Reshaping a nanobody against a Paenibacillus helix-turn-helix protein

A phenylalanine sits among polar and charged neighbors in a helix near the start of the target, an HTH cro/C1-type domain-containing protein from Paenibacillus. The binder is a nanobody, with binding loops CDR1, CDR2 and CDR3. Every structure and binding outcome here is a computational estimate, and none has been measured.

Target: MKNNLQFLIESNKINITNMSKELRVSRGSIYRVMNGGVPSAELLLKISTYFKKDAREIFFIPDVRQIAR

Starting nanobody: DVQLVESGGGSVQAGGSLRLSCAASGKTSSILIFGWFRQAPGKEREGVAAGHRRTGLTYYADSVKGRFTVSLDNAENTVYLQMNSLKPEDTALYYCAAQDNSTYSPSKAEYYDYWGQGTQVTVSS

The two are predicted to dock like this:
Amino acid sequence: MKNNLQFLIESNKINITNMSKELRVSRGSIYRVMNGGVPSAELLLKISTYFKKDAREIFFIPDVRQIAR
Amino acid sequence: DVQLVESGGGSVQAGGSLRLSCAASGKTSSILIFGWFRQAPGKEREGVAAGHRRTGLTYYADSVKGRFTVSLDNAENTVYLQMNSLKPEDTALYYCAAQDNSTYSPSKAEYYDYWGQGTQVTVSS
């Protein structure tokens, strides 16, 4: 899933260990999403709340023009 | 299929300002991240600033934060780098770059798919 999580982490100089503790998720879950993995609904909401941004500012839907049309 | 052309480089005295421009052309609709990199003689290329076209998110290297501002003009497909309070250590060849991939690192060159030719910035003391 295309997303801005890596951008947000780098631009805000986020310590991933601290983020994982605050969100009560594994560091592995955060890295998986940074690398394009699909977050659970719970993780998506936690990330959105953590950065105080709408989830659609962070995560992109797949390009449905090539699939759904 | 994206071309990037930098302009606005030149020579300026320390404390001065320059504004770099990068005009993007071609199939730009999928490009979401524009970045500025620089390379001084004998140094590795480093990420300087980046902007997210859709969300307005920005990234700055610590060495330029507070002095440089990245901005985007989506109507003109142009990205700008306003450089204020310039120092001799800012002297470098400045590159515009763009990402067309599934993850967006603002600072790592390997994530940038398209590159301009570079424009020289020289800051004298």
């Amino acid at each position: 899933m295309k997303n801005n999580l890596q951008f947000l982490i780098e631009s805000n100089k986020i310590n991933i260990t601290n983020m994982s503790k605050e969100l009560r998720v594994s560091r592995g879950s955060i890295y998986r999403v940074m690398n394009g993995g699909v977050p659970s609904a719970e993780l998506l909401l936690k990330i959105s709340t953590y950065f105080k941004k709408d989830a659609r500012e962070i995560f992109f839907i797949p390009d449905v023009r090539q699939i759904a049309r | 299929d994206v071309q990037l052309v930098e302009s606005g480089g030149g020579s300026v005295q320390a404390g001065g300002s320059l504004r770099l421009s990068c005009a993007a052309s071609g199939k730009t609709s999928s490009i979401l991240i524009f970045g500025w990199f620089r390379q001084a003689p004998g140094k590795e290329r480093e990420g300087v600033a980046a902007g997210h076209r859709r969300t307005g998110l920005t990234y700055y290297a610590d060495s330029v934060k507070g002095r440089f501002t990245v901005s985007l003009d989506n109507a003109e497909n142009t990205v700008y780098l306003q450089m204020n309070s310039l120092k001799p250590e800012d002297t470098a060849l400045y590159y515009c770059a763009a990402q067309d991939n599934s993850t967006y690192s603002p600072s790592k060159a390997e994530y940038y798919d398209y590159w301009g030719q570079g424009t020289q910035v020289t800051v004298s003391s």

Numbering runs sequentially along each chain, without an antibody scheme. Residues belong to the binder unless labeled as the target's. Each trial alters the best design so far, the parent sequence. The starting design has no reliably modelled placement on the target.

Trial 1 changes H to D at position 52 and T to K at 58 in CDR2, with P to V at 106 and Y to F at 111 in CDR3. The old residues have no defined contacts. The set is expected to lower affinity. The variant also lacks a reliable placement, so contacts offer no explanation.

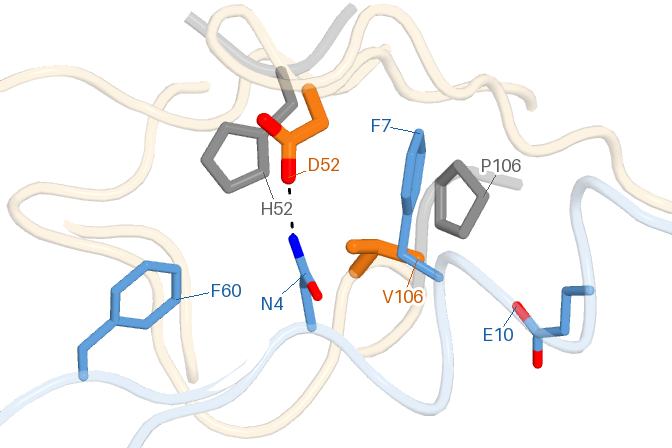
H to D at 52 and P to V at 106 near target N4, F7, E10 and F60, with old side chains gray, new ones orange and target residues blue. In every panel, a dashed line is a polar contact in that particular model; some don't hold up in repeat predictions, and the text doesn't count them.

Trial 2, again from the starting design, changes H to L at position 52, L to E at 57, and S to G at both 102 and 105. Predicted binding improves, and this becomes the parent sequence. L52 lies against target N4 and F7. E57 rests on target F7 and L8, hydrogen bonds to target N12 and forms a salt bridge with target K53. Both glycines only graze the target. Nonpolar packing beside a charge pair plausibly anchors CDR2, though no substitution is tested alone.

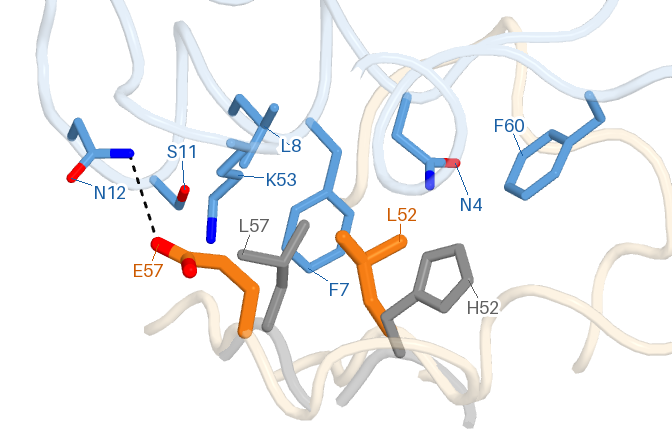
L to E at 57 and H to L at 52, with target N4, F7, L8, N12 and K53.

Trial 3 changes L to S at position 32 in CDR1, L to V at 52 and G to S at 102. L32 contacts target F60, L52 contacts target N4 and F7, and G102 skims target N3 and N4. In the model, these seem to hurt binding greatly. No dependable placement survives, perhaps because shorter side chains reach the aromatic rings poorly.

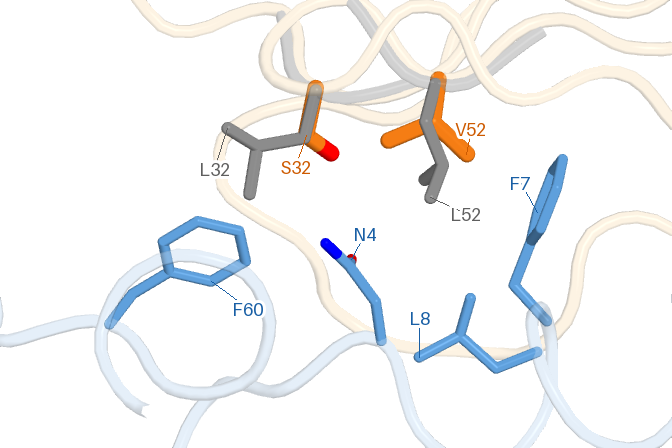
L to V at 52 and L to S at 32, overlaid on the parent pose near target F7 and F60.

Trial 4 changes A to L at position 50, L to H at 52, D to Q at 100 and T to Y at 103. A50 and L52 touch target F7, D100 has a backbone hydrogen bond with target K2, and T103 hydrogen bonds to target N3. The prediction is strongly unfavorable. The binding mode becomes uncertain, and crowding by larger side chains is one possible cause.

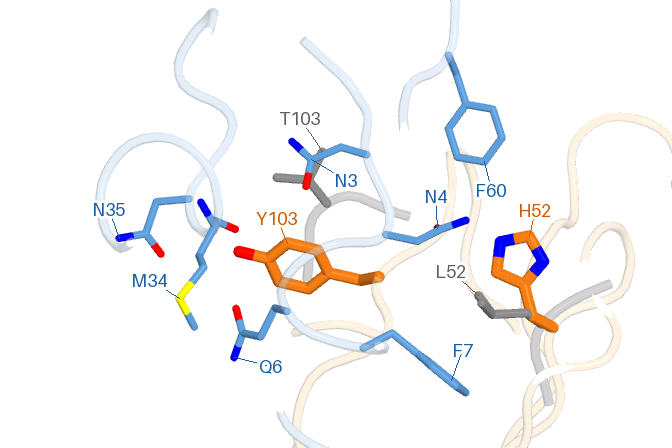
T to Y at 103 and L to H at 52, overlaid on the parent pose near target N3, N4 and F7.

Trial 5 changes G to S at position 51, Y to D at 104, P to F at 106 and Y to L at 111. P106 sits against target F7 and E10, while the others brush target Q6 or F7. Affinity is expected to fall sharply. The complex is no longer reliably modelled. The proline, which has the firmest contact, is a reasonable suspect.

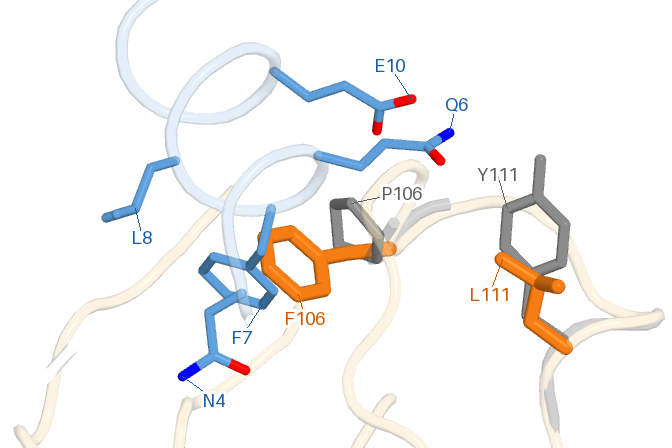
P to F at 106 and Y to L at 111, overlaid on the parent pose near target Q6, F7 and E10.

Trial 6 changes S to F at position 29, I to S at 31 and L to F at 32. Only L32 has a steady partner, target F60. Computed binding beats the parent sequence, and all three carry forward. F29 reaches target V64, and S31 takes over the target F60 contact, which F32 does not keep. R54 gains a hydrogen bond to the backbone of target E57, while D100 loses its bond to target K2 and T103 its packing on target N35. CDR1 may simply fit better as a whole.

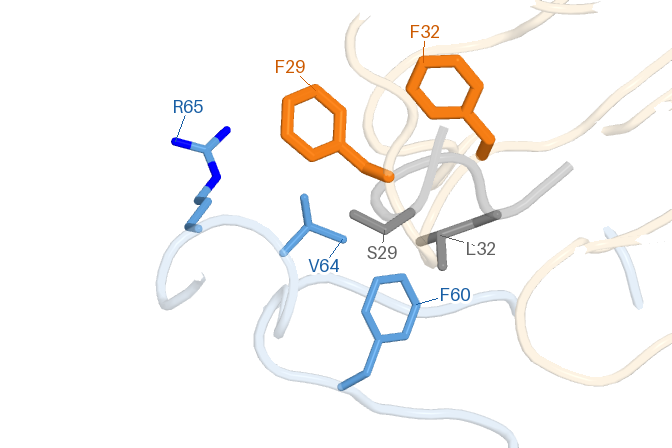
S to F at 29 and L to F at 32, with target F60, V64 and R65.

Trial 7 changes L to S at position 52, R to W at 54, T to Y at 58 and G to Y at 102. L52 meets target F7, and T58 grazes it. R54 lies on target F60 and hydrogen bonds to target N4 and the backbone of target R56 and E57. The G102 backbone also bonds to target N4. The set seems very damaging to predicted binding. No clear placement remains, probably because packing and hydrogen bonds are disturbed together.

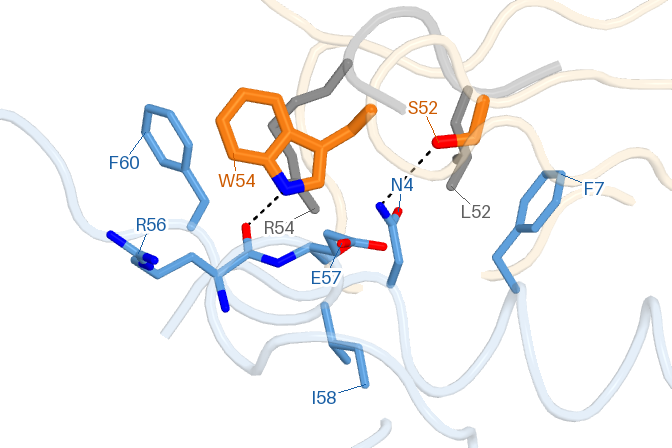
R to W at 54 and L to S at 52, with target N4, F7, R56, E57 and F60.

Trial 8 changes F to S at position 29, L to N at 52, E to I at 57 and T to S at 103. F29 touches target V64, L52 and E57 touch target F7, E57 pairs with target K53, and T103 makes only glancing contacts. The computed effect is highly unfavorable. The nanobody has no settled position, plausibly because it gives up both the leucine and the salt bridge.

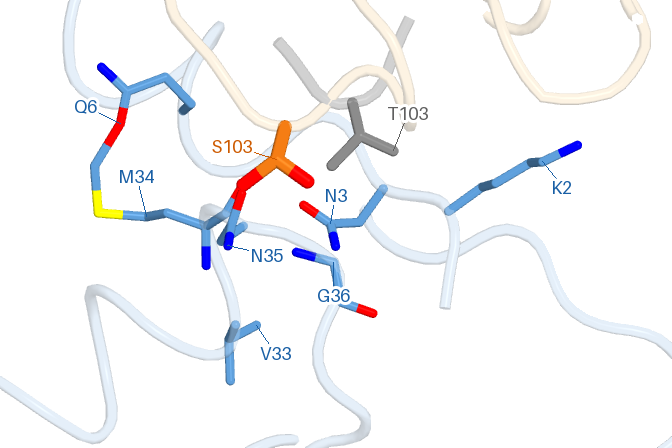
T to S at 103, with target K2, N3, M34, N35 and G36.

Trial 9 changes A to L at position 50, T to I at 55 and Y to K at 59. A50 meets target F7, T55 brushes target E57, and Y59 spreads across target F7, E10 and S11. A large loss of affinity is expected. The placement becomes unreliable. Leucine may crowd target F7, and lysine lacks tyrosine's flat face.

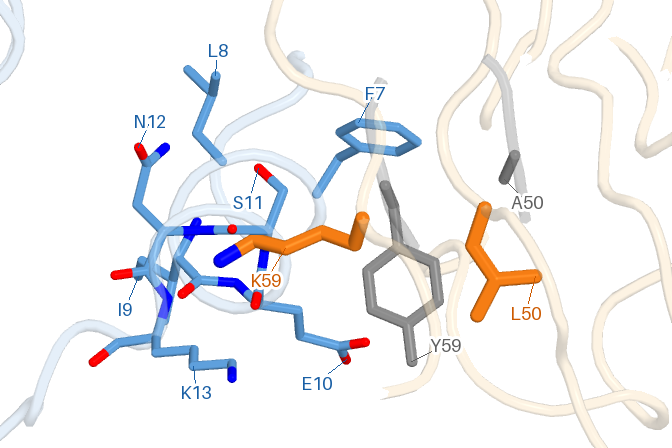
Y to K at 59 and A to L at 50, overlaid on the parent pose near target F7, E10 and S11.

Trial 10 changes R to N at position 54, E to S at 57 and T to L at 103. R54 holds its hydrogen bond network, E57 pairs with target K53, and T103 is loosely engaged. Predicted binding is far below that of the parent sequence. N54 keeps only the target F60 contact, S57 offers target K53 just a hydrogen bond, and L103 touches target G36. S31 loses target F60, and G102 its bond to target N4. The shorter, neutral CDR2 residues likely lack the necessary reach and charge.

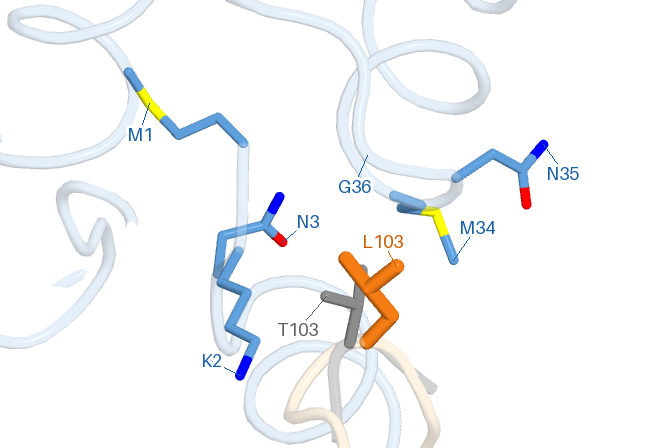
T to L at 103, with target K2, N3, N35 and G36.

Trial 11 changes T to I at position 28, a CDR1 residue with no lasting target contact. This seems to help predicted binding and joins the parent sequence. I28 has no steady contact either, although T103 now rests against target K2. The contacts do not explain the gain, which may come indirectly through loop shape.

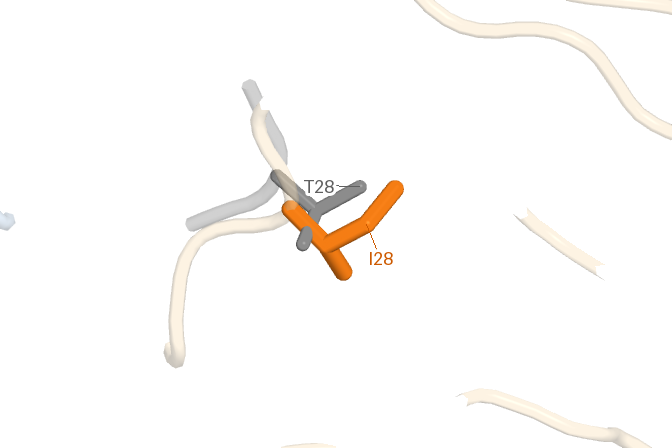
T to I at 28, with no target residue near enough to draw.

Trial 12 changes N to D at position 101, which grazes target K2. The predicted effect is about neutral, so N101 stays. D101 forms a salt bridge with target K2, but the cost of shedding water from the charges may cancel the benefit.

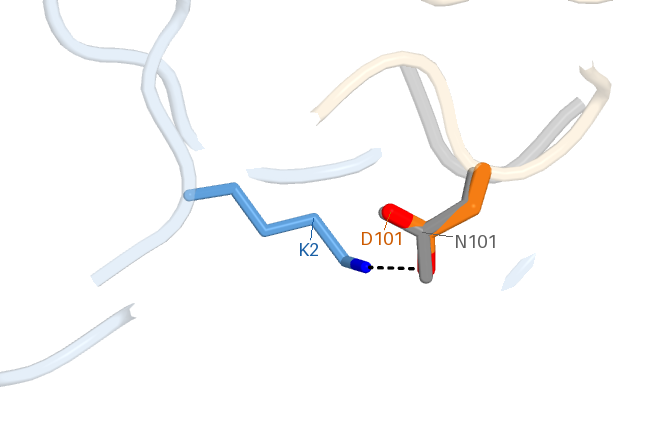
N to D at 101, with target K2.

Trial 13 changes R to W at position 54, G to N at 102 and T to Q at 103. R54 and G102 hydrogen bond to target N4, and T103 touches target K2. Affinity is expected to drop steeply. W54 retains target F60 and the backbone bond to target R56, but loses target N4 and E57. N102 trades its hydrogen bond for contact with target F60, and Q103 only skims the surface. A50 leaves target F7, and G105 loses a backbone bond to target Q6. Added bulk apparently cannot replace these interactions.

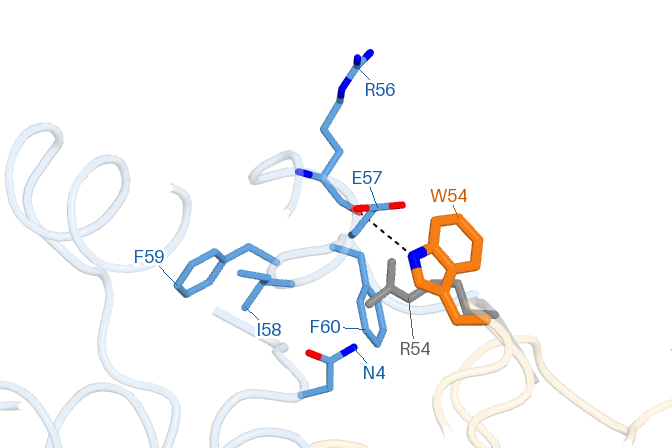
R to W at 54, with target N4, R56, E57 and F60.

Trial 14 changes D to Y at position 100, Y to R at 104, G to A at 105 and S to Y at 107. D100 forms a salt bridge with target R65, Y104 brushes target Q6 and F7, and G105 and S107 hydrogen bond to target Q6 and E10, respectively. The variant is computed to bind far worse than the parent sequence. It has no trustworthy placement, perhaps because CDR3 loses several polar anchors at once.

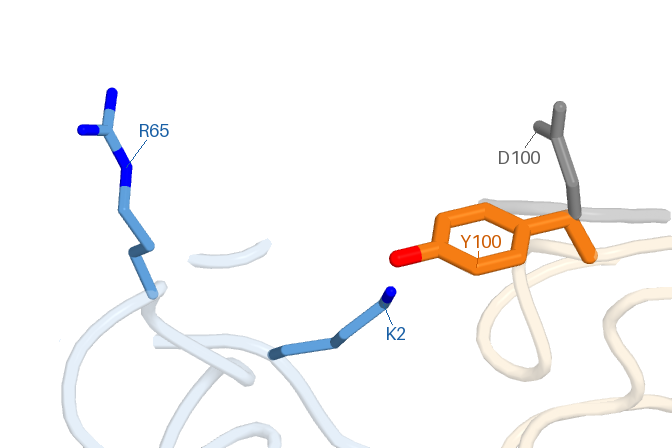
D to Y at 100, with target K2 and R65.

Trial 15 changes P to R at position 106, which lies against target F7 and E10. This alone seems to hurt predicted binding severely. Arginine could in principle pair with target E10, yet no reliable complex emerges. Proline's compact, rigid ring probably both fits the surface and shapes the loop.

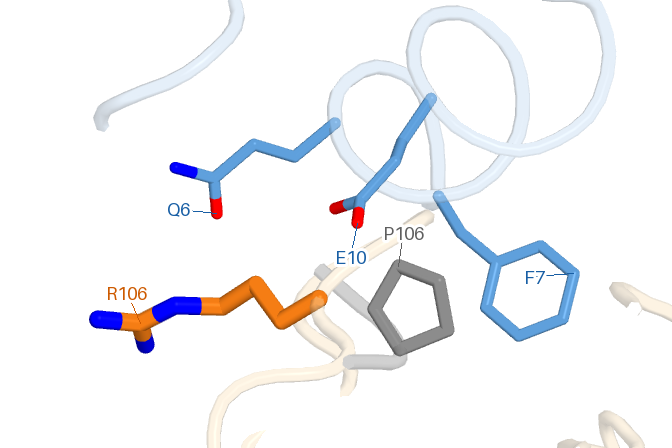
P to R at 106, overlaid on the parent pose near target Q6, F7 and E10.

Trial 16 changes F to V at position 29, S to H at 30 and Y to R at 104. F29 now lies on target D63 and R65, S30 hydrogen bonds to target D63, and Y104 brushes target Q6 and F7. Little effect on binding is predicted, and the parent sequence stands. V29 and H30 only graze target D63, while R104 touches as lightly as tyrosine did. These contacts appear dispensable, unless the substitutions offset one another.

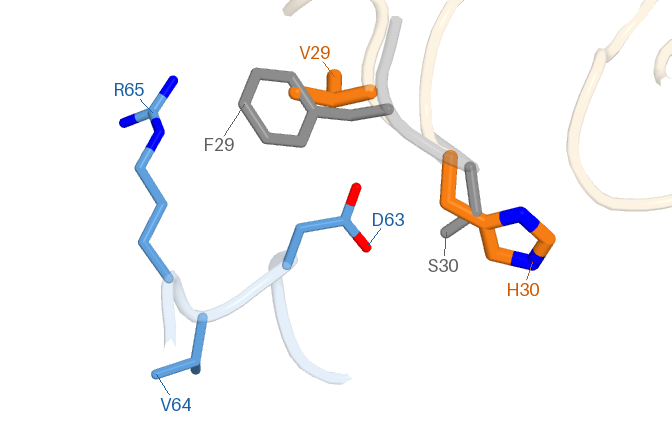
F to V at 29 and S to H at 30, with target D63, V64 and R65.

The best design combines trials 2, 6 and 11. It has a confidently modelled interface and is predicted to bind far better than the starting nanobody.

Final nanobody: DVQLVESGGGSVQAGGSLRLSCAASGKIFSSFIFGWFRQAPGKEREGVAAGLRRTGETYYADSVKGRFTVSLDNAENTVYLQMNSLKPEDTALYYCAAQDNGTYGPSKAEYYDYWGQGTQVTVSS

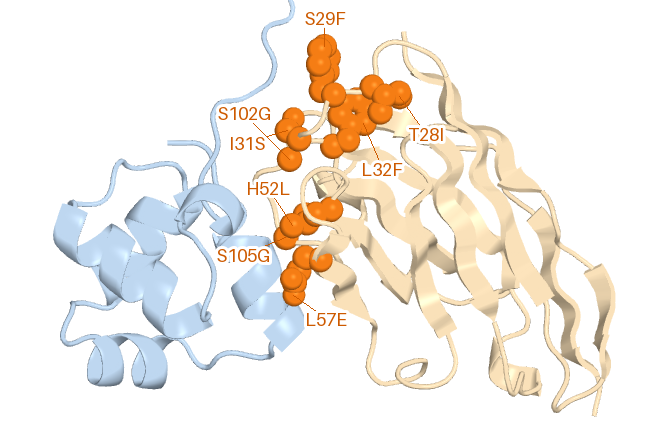
The final complex, with the target pale blue, the binder pale orange and side chains that differ from the start as orange spheres.

The predictions favor a binder that surrounds target F7 with nonpolar surface from I33, A50, L52, Y59 and P106. They favor a small side chain at 50, leucine at 52, an aromatic ring at 59 and proline at 106, although only the proline is tested alone. Around this core, they favor a long hydrogen bond donor, R54, for target N4 and the backbone of target R56 and E57, and an acid at 57 for target K53. Glycines at 102 and 105 bring the backbone close to target N4 and Q6, while D100 and S107 complement target R65 and E10. Isoleucine at 28 is preferred despite making no steady contact.

Positions 29, 30, 101 and 104 look more tolerant, and an added salt bridge need not improve predicted affinity. The models argue against crowding target F7, shortening or polarizing L52, removing the CDR2 charges, enlarging the glycines or replacing the proline.